# Nanobody substitutions against a NadR/Ttd14 AAA domain protein

A loop tryptophan, close to two helical arginines, was the most distinctive residue of the site on this target, a bacterial NadR/Ttd14 AAA domain-containing protein. All structures and effects described here were model predictions, untested by experiment.

Target sequence: MAQPVKIGSRLVIVTGGPGSGKSSLAAALADAGFRTMPEAGRGIIRDQVAIGGAALPWADQNAFADLMLSWDLRSYREAQAAAEIGIVFFDRGIPDVIGYLQLSGLPVPPQVQRAAEMFRYNNRVFIAPPWPEIFTQDSERKQTIEEAEATYHAMADVYTGLGYELVTLPRLPVAERAAFVLSTCA

Starting nanobody: QVQLQESGGGLVQAGGSLRLSCAASGRTDDVVRMGWFRQAPGKEREFVAAIFLDNGRTKYVDSVKGRFTISRDNSKNTVYLEMNSLKPEDTAVYYCGAYDPGYYYRSDFDYMTYWGQGTQVTVSS

Structure prediction before any mutation:
Amino acid sequence: MAQPVKIGSRLVIVTGGPGSGKSSLAAALADAGFRTMPEAGRGIIRDQVAIGGAALPWADQNAFADLMLSWDLRSYREAQAAAEIGIVFFDRGIPDVIGYLQLSGLPVPPQVQRAAEMFRYNNRVFIAPPWPEIFTQDSERKQTIEEAEATYHAMADVYTGLGYELVTLPRLPVAERAAFVLSTCA
Amino acid sequence: QVQLQESGGGLVQAGGSLRLSCAASGRTDDVVRMGWFRQAPGKEREFVAAIFLDNGRTKYVDSVKGRFTISRDNSKNTVYLEMNSLKPEDTAVYYCGAYDPGYYYRSDFDYMTYWGQGTQVTVSS
Repeated sequence: MAQPVKIGSRLVIVTGGPGSGKSSLAAALADAGFRTMPEAGRGIIRDQVAIGGAALPWADQNAFADLMLSWDLRSYREAQAAAEIGIVFFDRGIPDVIGYLQLSGLPVPPQVQRAAEMFRYNNRVFIAPPWPEIFTQDSERKQTIEEAEATYHAMADVYTGLGYELVTLPRLPVAERAAFVLSTCA
Repeated sequence: QVQLQESGGGLVQAGGSLRLSCAASGRTDDVVRMGWFRQAPGKEREFVAAIFLDNGRTKYVDSVKGRFTISRDNSKNTVYLEMNSLKPEDTAVYYCGAYDPGYYYRSDFDYMTYWGQGTQVTVSS
């Protein structure tokens, strides 16, 4: 990098639906020595269950989304410090909270919208497309594929609506996906 | 990817006991809940019991409360279903399931991301 680097340009999102290989890619980037920030929902679910909280997708979905925003804001601040050293990859970001609310049929609160507008990532957002060839279950496979496509389209719409450019991850083995991401970020 | 392997099924007389085991392998760090479901011939698969792996909280279907106990091995990714006072109505294929919320934040509590192949339990009268 020959020019002064804005910290936001080093904060790179990977988004997409379930069953798309997103977590394997995050692990490969971490193995390659890059800082990675985990998605918010898994951590919140673990914590809320442990403490008997109701901020869960099967209970209070609005409270769950509020915690995801708070988690993602914390992750953003931590990543800013790490980004002085190198690129930081995010497994989802603040705009994914908007996508979750929309997929859940819930209104998007003004503070979530404002956070997505204020806390910017690299303009290029990697999106993992649905990968139906890796699903092998019978009746649940069709429903799972439909949900994966709905999530993919919701996230794509949210990120493009916020002015990001989507870069579709190739359907390739994880090492080649990681190489694609790193070459695109150079 | 998480693989689930059930064991411990078999034939038992009414009033007897069985203990089912389910061993999880692969990328198990992200699994937050495991559970048991059962399916009798010609019927839909039904929820039996679940355990949250971090705090050990459990949930049971009403028909097994007081008779079945779900538990977890602290040193391994294995859950058990201790089945006591078995009735002929408990006859079914028992399936182990595991939930990874990174898949999709599901609003249906009994959703499972991964399934085992099942183990037969037969309770004779």

Numbering is sequential along each chain. At the start, binder Tyr99 and Phe109 (CDR3) and Phe52 (CDR2) lay against target Trp58. Binder Asp30 (CDR1) and Asp100 (CDR3) formed salt bridges with target Arg42, as binder Asp54 (CDR2) did with target Arg46. Each mutant was made from, and compared with, the best design so far, called the parent.

Mutant 1. D30G/R57Q/Y104Q/R106Y, spanning all three CDRs, ranked far worse. The model could not place it reliably. Removing the salt bridges from binder Asp30 and Arg106 to target Arg42 and Glu147 may have contributed, as may losing the ring against target Pro18.

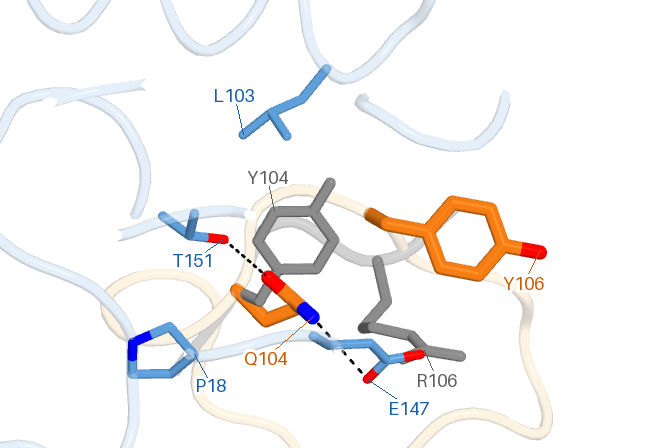
Y104Q/R106Y near target Pro18 and Glu147, with old side chains gray, new ones orange and target residues blue. Only one of the repeated predictions is pictured each time, with dashes for its possible hydrogen bonds; the discussion ignores those that don't recur across predictions.

Mutant 2. D54E/R57G/G102R/F109L, in CDR2 and CDR3, left predicted binding about unchanged. Binder Glu54 did not keep the salt bridge to target Arg46, and binder Arg102 brought a like charge beside target Arg42. The pose shifted, however, and binder Asp30 paired with target Arg46, perhaps compensating. Binder Leu109 still rested on target Trp58.

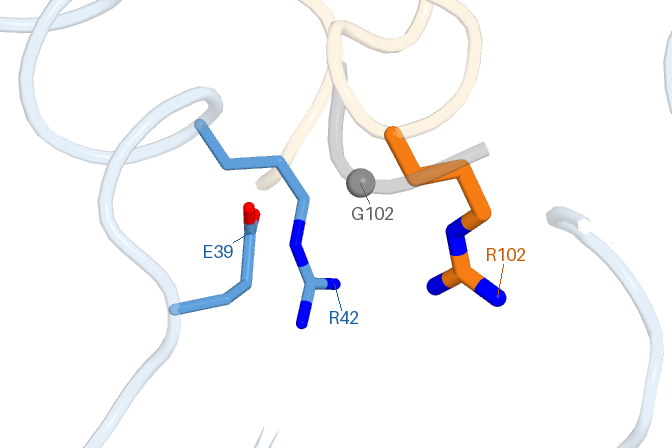
G102R with target Glu39 and Arg42.

Mutant 3. With D100G in CDR3, computed binding went down. No dependable pose emerged. Glycine removed the carboxylate that had paired with target Arg42, and may also have loosened the loop.

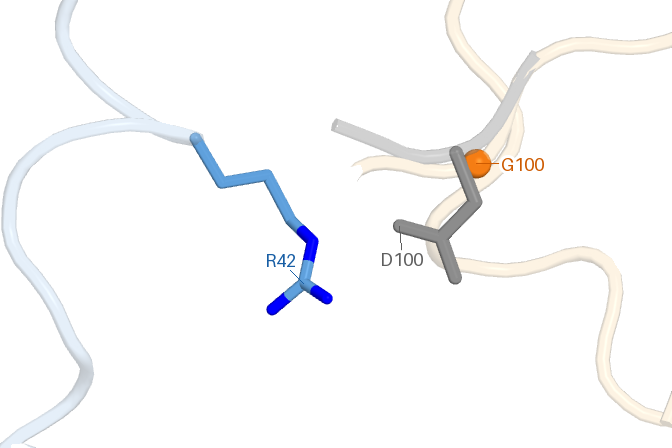
D100G laid onto the parent's pose, beside target Arg42.

Mutant 4. D54W in CDR2 gave a large predicted loss. A bulky, neutral ring could not replace the aspartate's salt bridge to target Arg46. Since mutant 2 had tolerated losing that bridge, bulk or the missing charge may have mattered, though the new pose was too uncertain to tell.

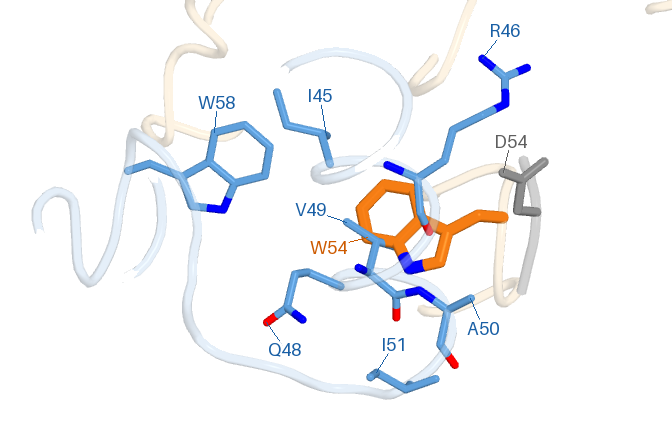
D54W laid onto the parent's pose, near target Arg46, Val49 and Ala50.

Mutant 5. F109R in CDR3 outperformed the parent in silico and was carried forward. Arginine lay against target Trp58 as phenylalanine had, possibly adding a cation–π attraction. The pose also shifted: binder Tyr103 hydrogen-bonded to the backbone of target Gly19, binder Tyr104 moved from target Pro18 to Gly41 and Ile45, and binder Tyr105 lost its hydrogen bond to target Glu39. The gain may have come from this rearrangement.

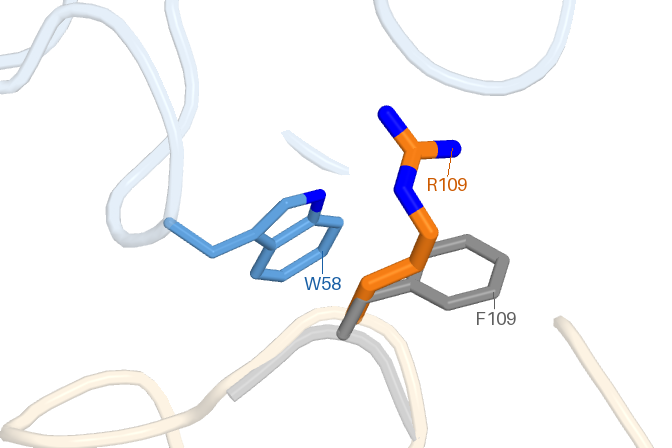
F109R with target Trp58.

Mutant 6. N55V/Y99M, in CDR2 and CDR3, reduced predicted binding. Binder Val55 settled against target Ala50, and binder Met99 kept the contact with target Trp58. A flexible chain may have suited the tryptophan less than an aromatic ring, but neither substitution was tried alone.

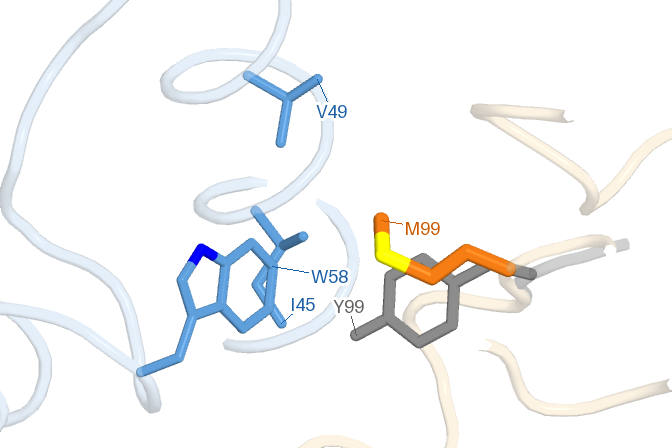
Y99M with target Ile45, Val49 and Trp58.

Mutant 7. G102R, alone in CDR3, ranked far worse. Where glycine had only grazed target Arg42, arginine pressed a second positive charge against it, and binder Asp100 lost its salt bridge there. Repulsion and crowding were likely causes, which the accompanying substitutions and different pose of mutant 2 may have offset.

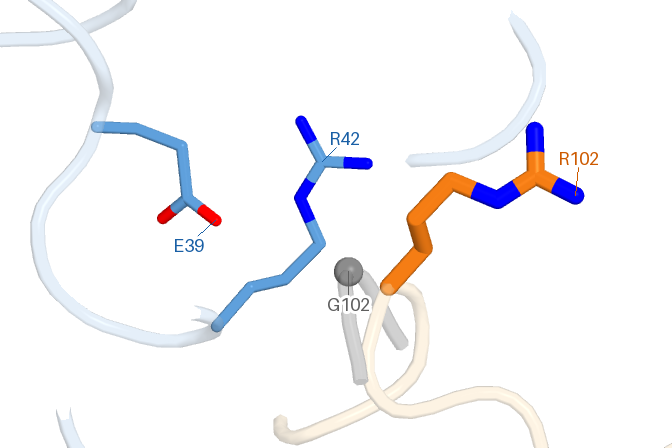
G102R beside target Glu39 and Arg42.

Mutant 8. Computed binding fell sharply with V32D/D100Y, in CDR1 and CDR3. The mutant gave up a valine lying against target Arg46 and an acid paired with target Arg42. Its pose was unreliable, but the result echoed the removal of binder Asp100 in mutant 3.

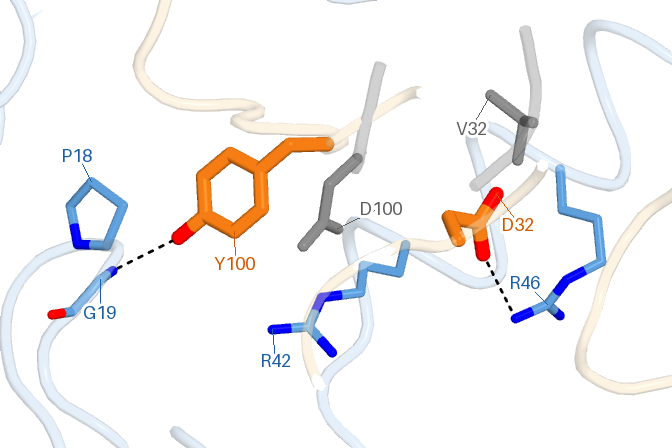
V32D/D100Y with target Pro18, Arg42 and Arg46.

Mutant 9. Y105F in CDR3 improved predicted binding, giving a new parent. Binder Tyr105 had by now come to sit among target Tyr100, Leu103, Thr151 and Met155. Phenylalanine kept these contacts and added target Arg92, while binder Arg106 formed a salt bridge with target Glu147. This largely nonpolar pocket probably favored a ring with no hydroxyl to bury.

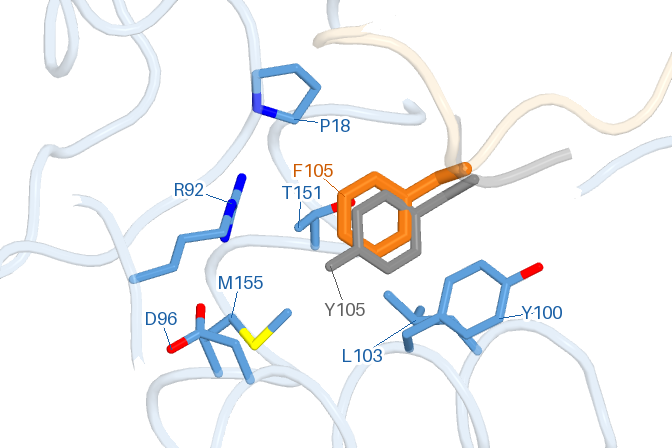
Y105F among target Arg92, Tyr100, Leu103, Thr151 and Met155.

Mutant 10. S107M in CDR3 ranked about level with the parent and was not kept. Both side chains merely brushed target Pro57 and Trp58, so the added nonpolar surface apparently found little to cover.

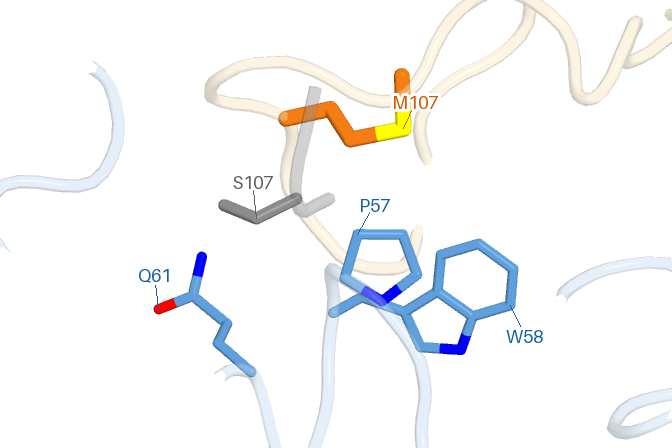
S107M with target Pro57, Trp58 and Gln61.

Mutant 11. G102R in CDR3, now on the Phe105 parent, underperformed heavily in silico. The arginine again crowded target Arg42. This time no salt bridge was lost, which pointed more directly to the clash of like charges.

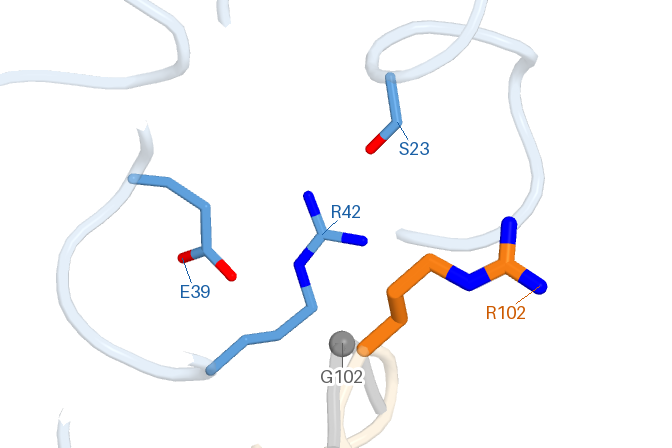
G102R with target Ser23, Glu39 and Arg42.

Mutant 12. Predicted binding was essentially unchanged by F105M in CDR3, and the parent stayed. Methionine occupied the same pocket, losing target Arg92 but making a backbone hydrogen bond to target Glu147, whose salt bridge with binder Arg106 broke. The pocket seemed to accept a nonpolar chain as well as a ring.

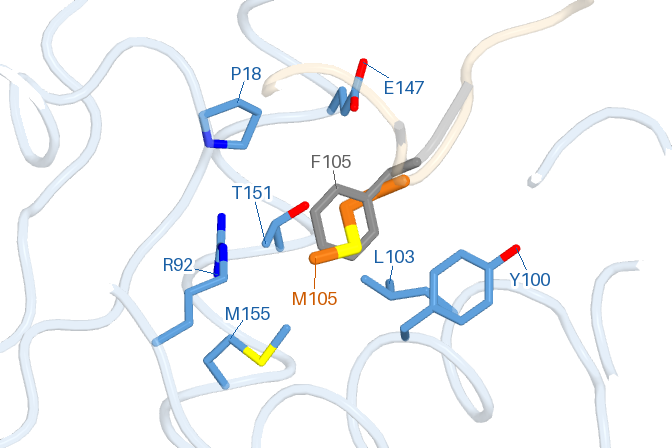
F105M with target Tyr100, Leu103, Glu147 and Met155.

Mutant 13. Y111H in CDR3 brought a predicted loss. Tyrosine had only skimmed target Thr144, and histidine made no lasting contact. Binder Arg27 lost a hydrogen bond to target Ser24, but others formed elsewhere, so the contacts did not clearly explain the result.

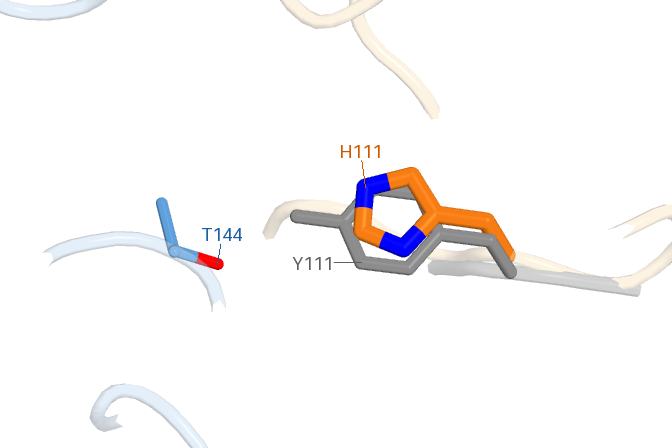
Y111H with target Thr144.

Mutant 14. F52Y/P101V/D108S/R109F, in CDR2 and CDR3, ranked better and became the parent. Binder Tyr52 reached target Trp58 as well as Val49, and binder Val101 took over proline's contacts with target Arg42 and Ile45. Salt bridges formed from binder Asp30 to target Arg46 and from binder framework Arg45 to target Glu140. No single substitution could be credited, but the return of binder Phe109 against target Trp58 suggested that arginine was dispensable there in this background.

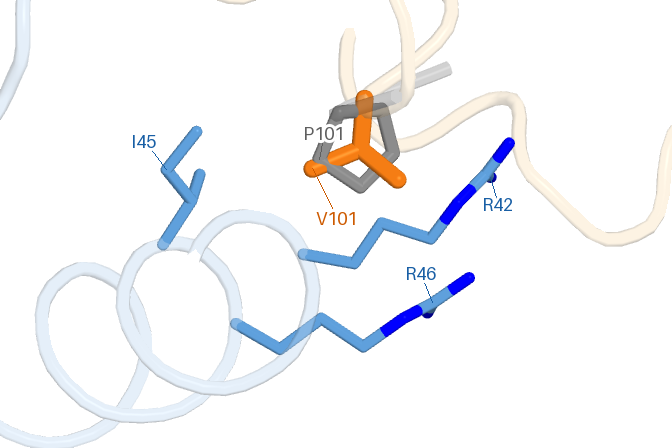
P101V with target Arg42, Ile45 and Arg46.

Mutant 15. With V32I/D110F, in CDR1 and CDR3, computed binding went up, and both substitutions were kept. Binder Ile32 lightly touched target Ile45 in addition to Arg46, while neither residue at binder position 110 engaged the target steadily. These small contact changes left the gain unexplained.

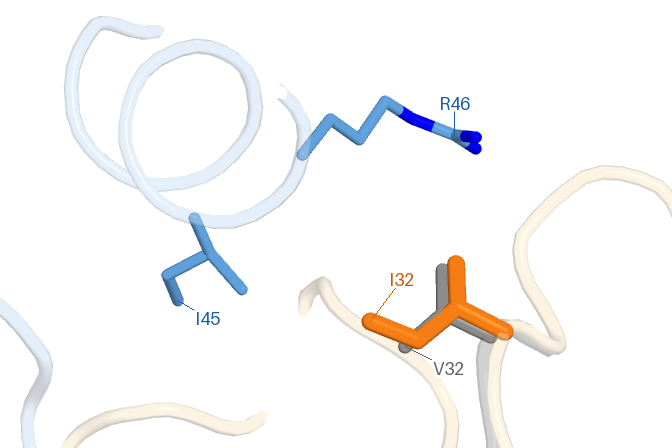
V32I with target Ile45 and Arg46.

Mutant 16. Y104F in CDR3 made no real difference in silico and was not kept. The ring stayed against target Glu39, Gly41, Ile45 and Phe64, but lost its hydrogen bond to Glu39 and its contacts with target Pro57 and Tyr100. A new hydrogen bond from binder Tyr111 to target Glu147 may have compensated.

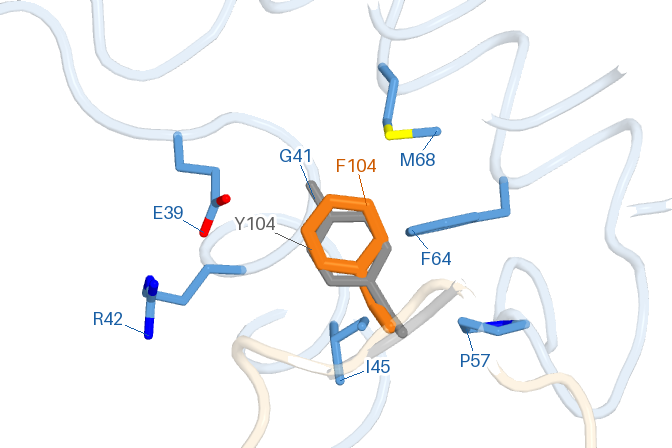
Y104F with target Glu39, Gly41, Ile45 and Phe64.

Mutant 17. N55S/D100V/F105M/Y111F, in CDR2 and CDR3, underperformed in silico. Binder Ser55 and Val100 lost their predecessors' light contacts, and binder Phe111 lacked the hydroxyl that had bonded to target Thr144. Because F105M alone had been neutral earlier, these other substitutions were the likelier causes.

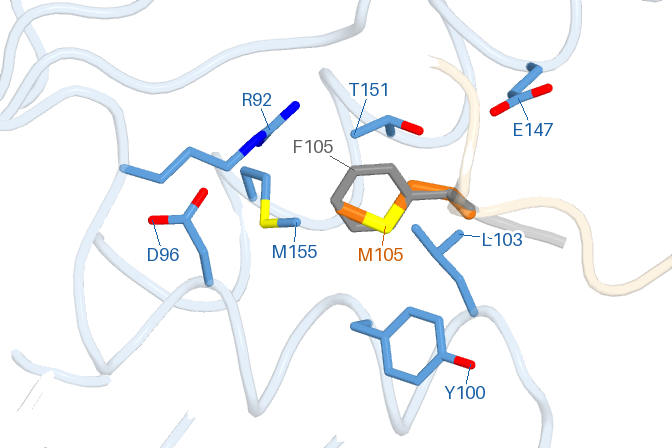
F105M with target Arg92, Tyr100, Leu103 and Glu147.

Mutant 18. Predicted binding was greatly reduced by D100E/F105M/T113I/Y114T, all in CDR3. No trustworthy pose was found. In the parent, binder Asp100, Thr113 and Tyr114 had made little or no target contact, so a change in loop shape was one possible explanation.

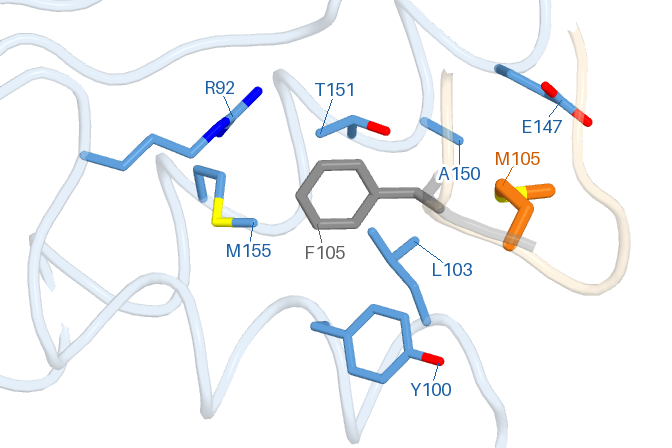
F105M with target Tyr100, Leu103, Thr151 and Met155.

The best design was mutant 15, which ranked far better than the start and had a confidently predicted interface. It carried V32I/F52Y/P101V/Y105F/D108S/D110F.

Final nanobody: QVQLQESGGGLVQAGGSLRLSCAASGRTDDVIRMGWFRQAPGKEREFVAAIYLDNGRTKYVDSVKGRFTISRDNSKNTVYLEMNSLKPEDTAVYYCGAYDVGYYFRSSFFYMTYWGQGTQVTVSS

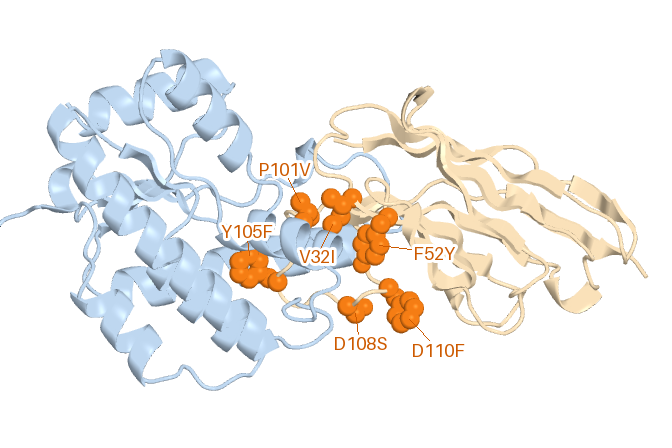
The final complex, with the target pale blue, the binder pale orange and side chains that differ from the start as orange spheres.

Overall, the predictions favored an interface carried mainly by CDR3. Binder position 105 did best with a large nonpolar side chain, phenylalanine or methionine, in the pocket of target Tyr100, Leu103, Thr151 and Met155. At binder position 104, either tyrosine or phenylalanine served against target Gly41, Ile45 and Phe64. The best design also held binder Tyr99 and Phe109 against target Trp58, although arginine worked at 109 too, and set an acid, binder Asp30, against target Arg42 and Arg46.

The predictions also favored keeping binder Asp100, since every mutant that replaced it ranked worse, along with Tyr111 and the small Gly102. The binder residues to avoid were tryptophan at 54, histidine at 111 and, especially, arginine at 102, where its positive charge met target Arg42.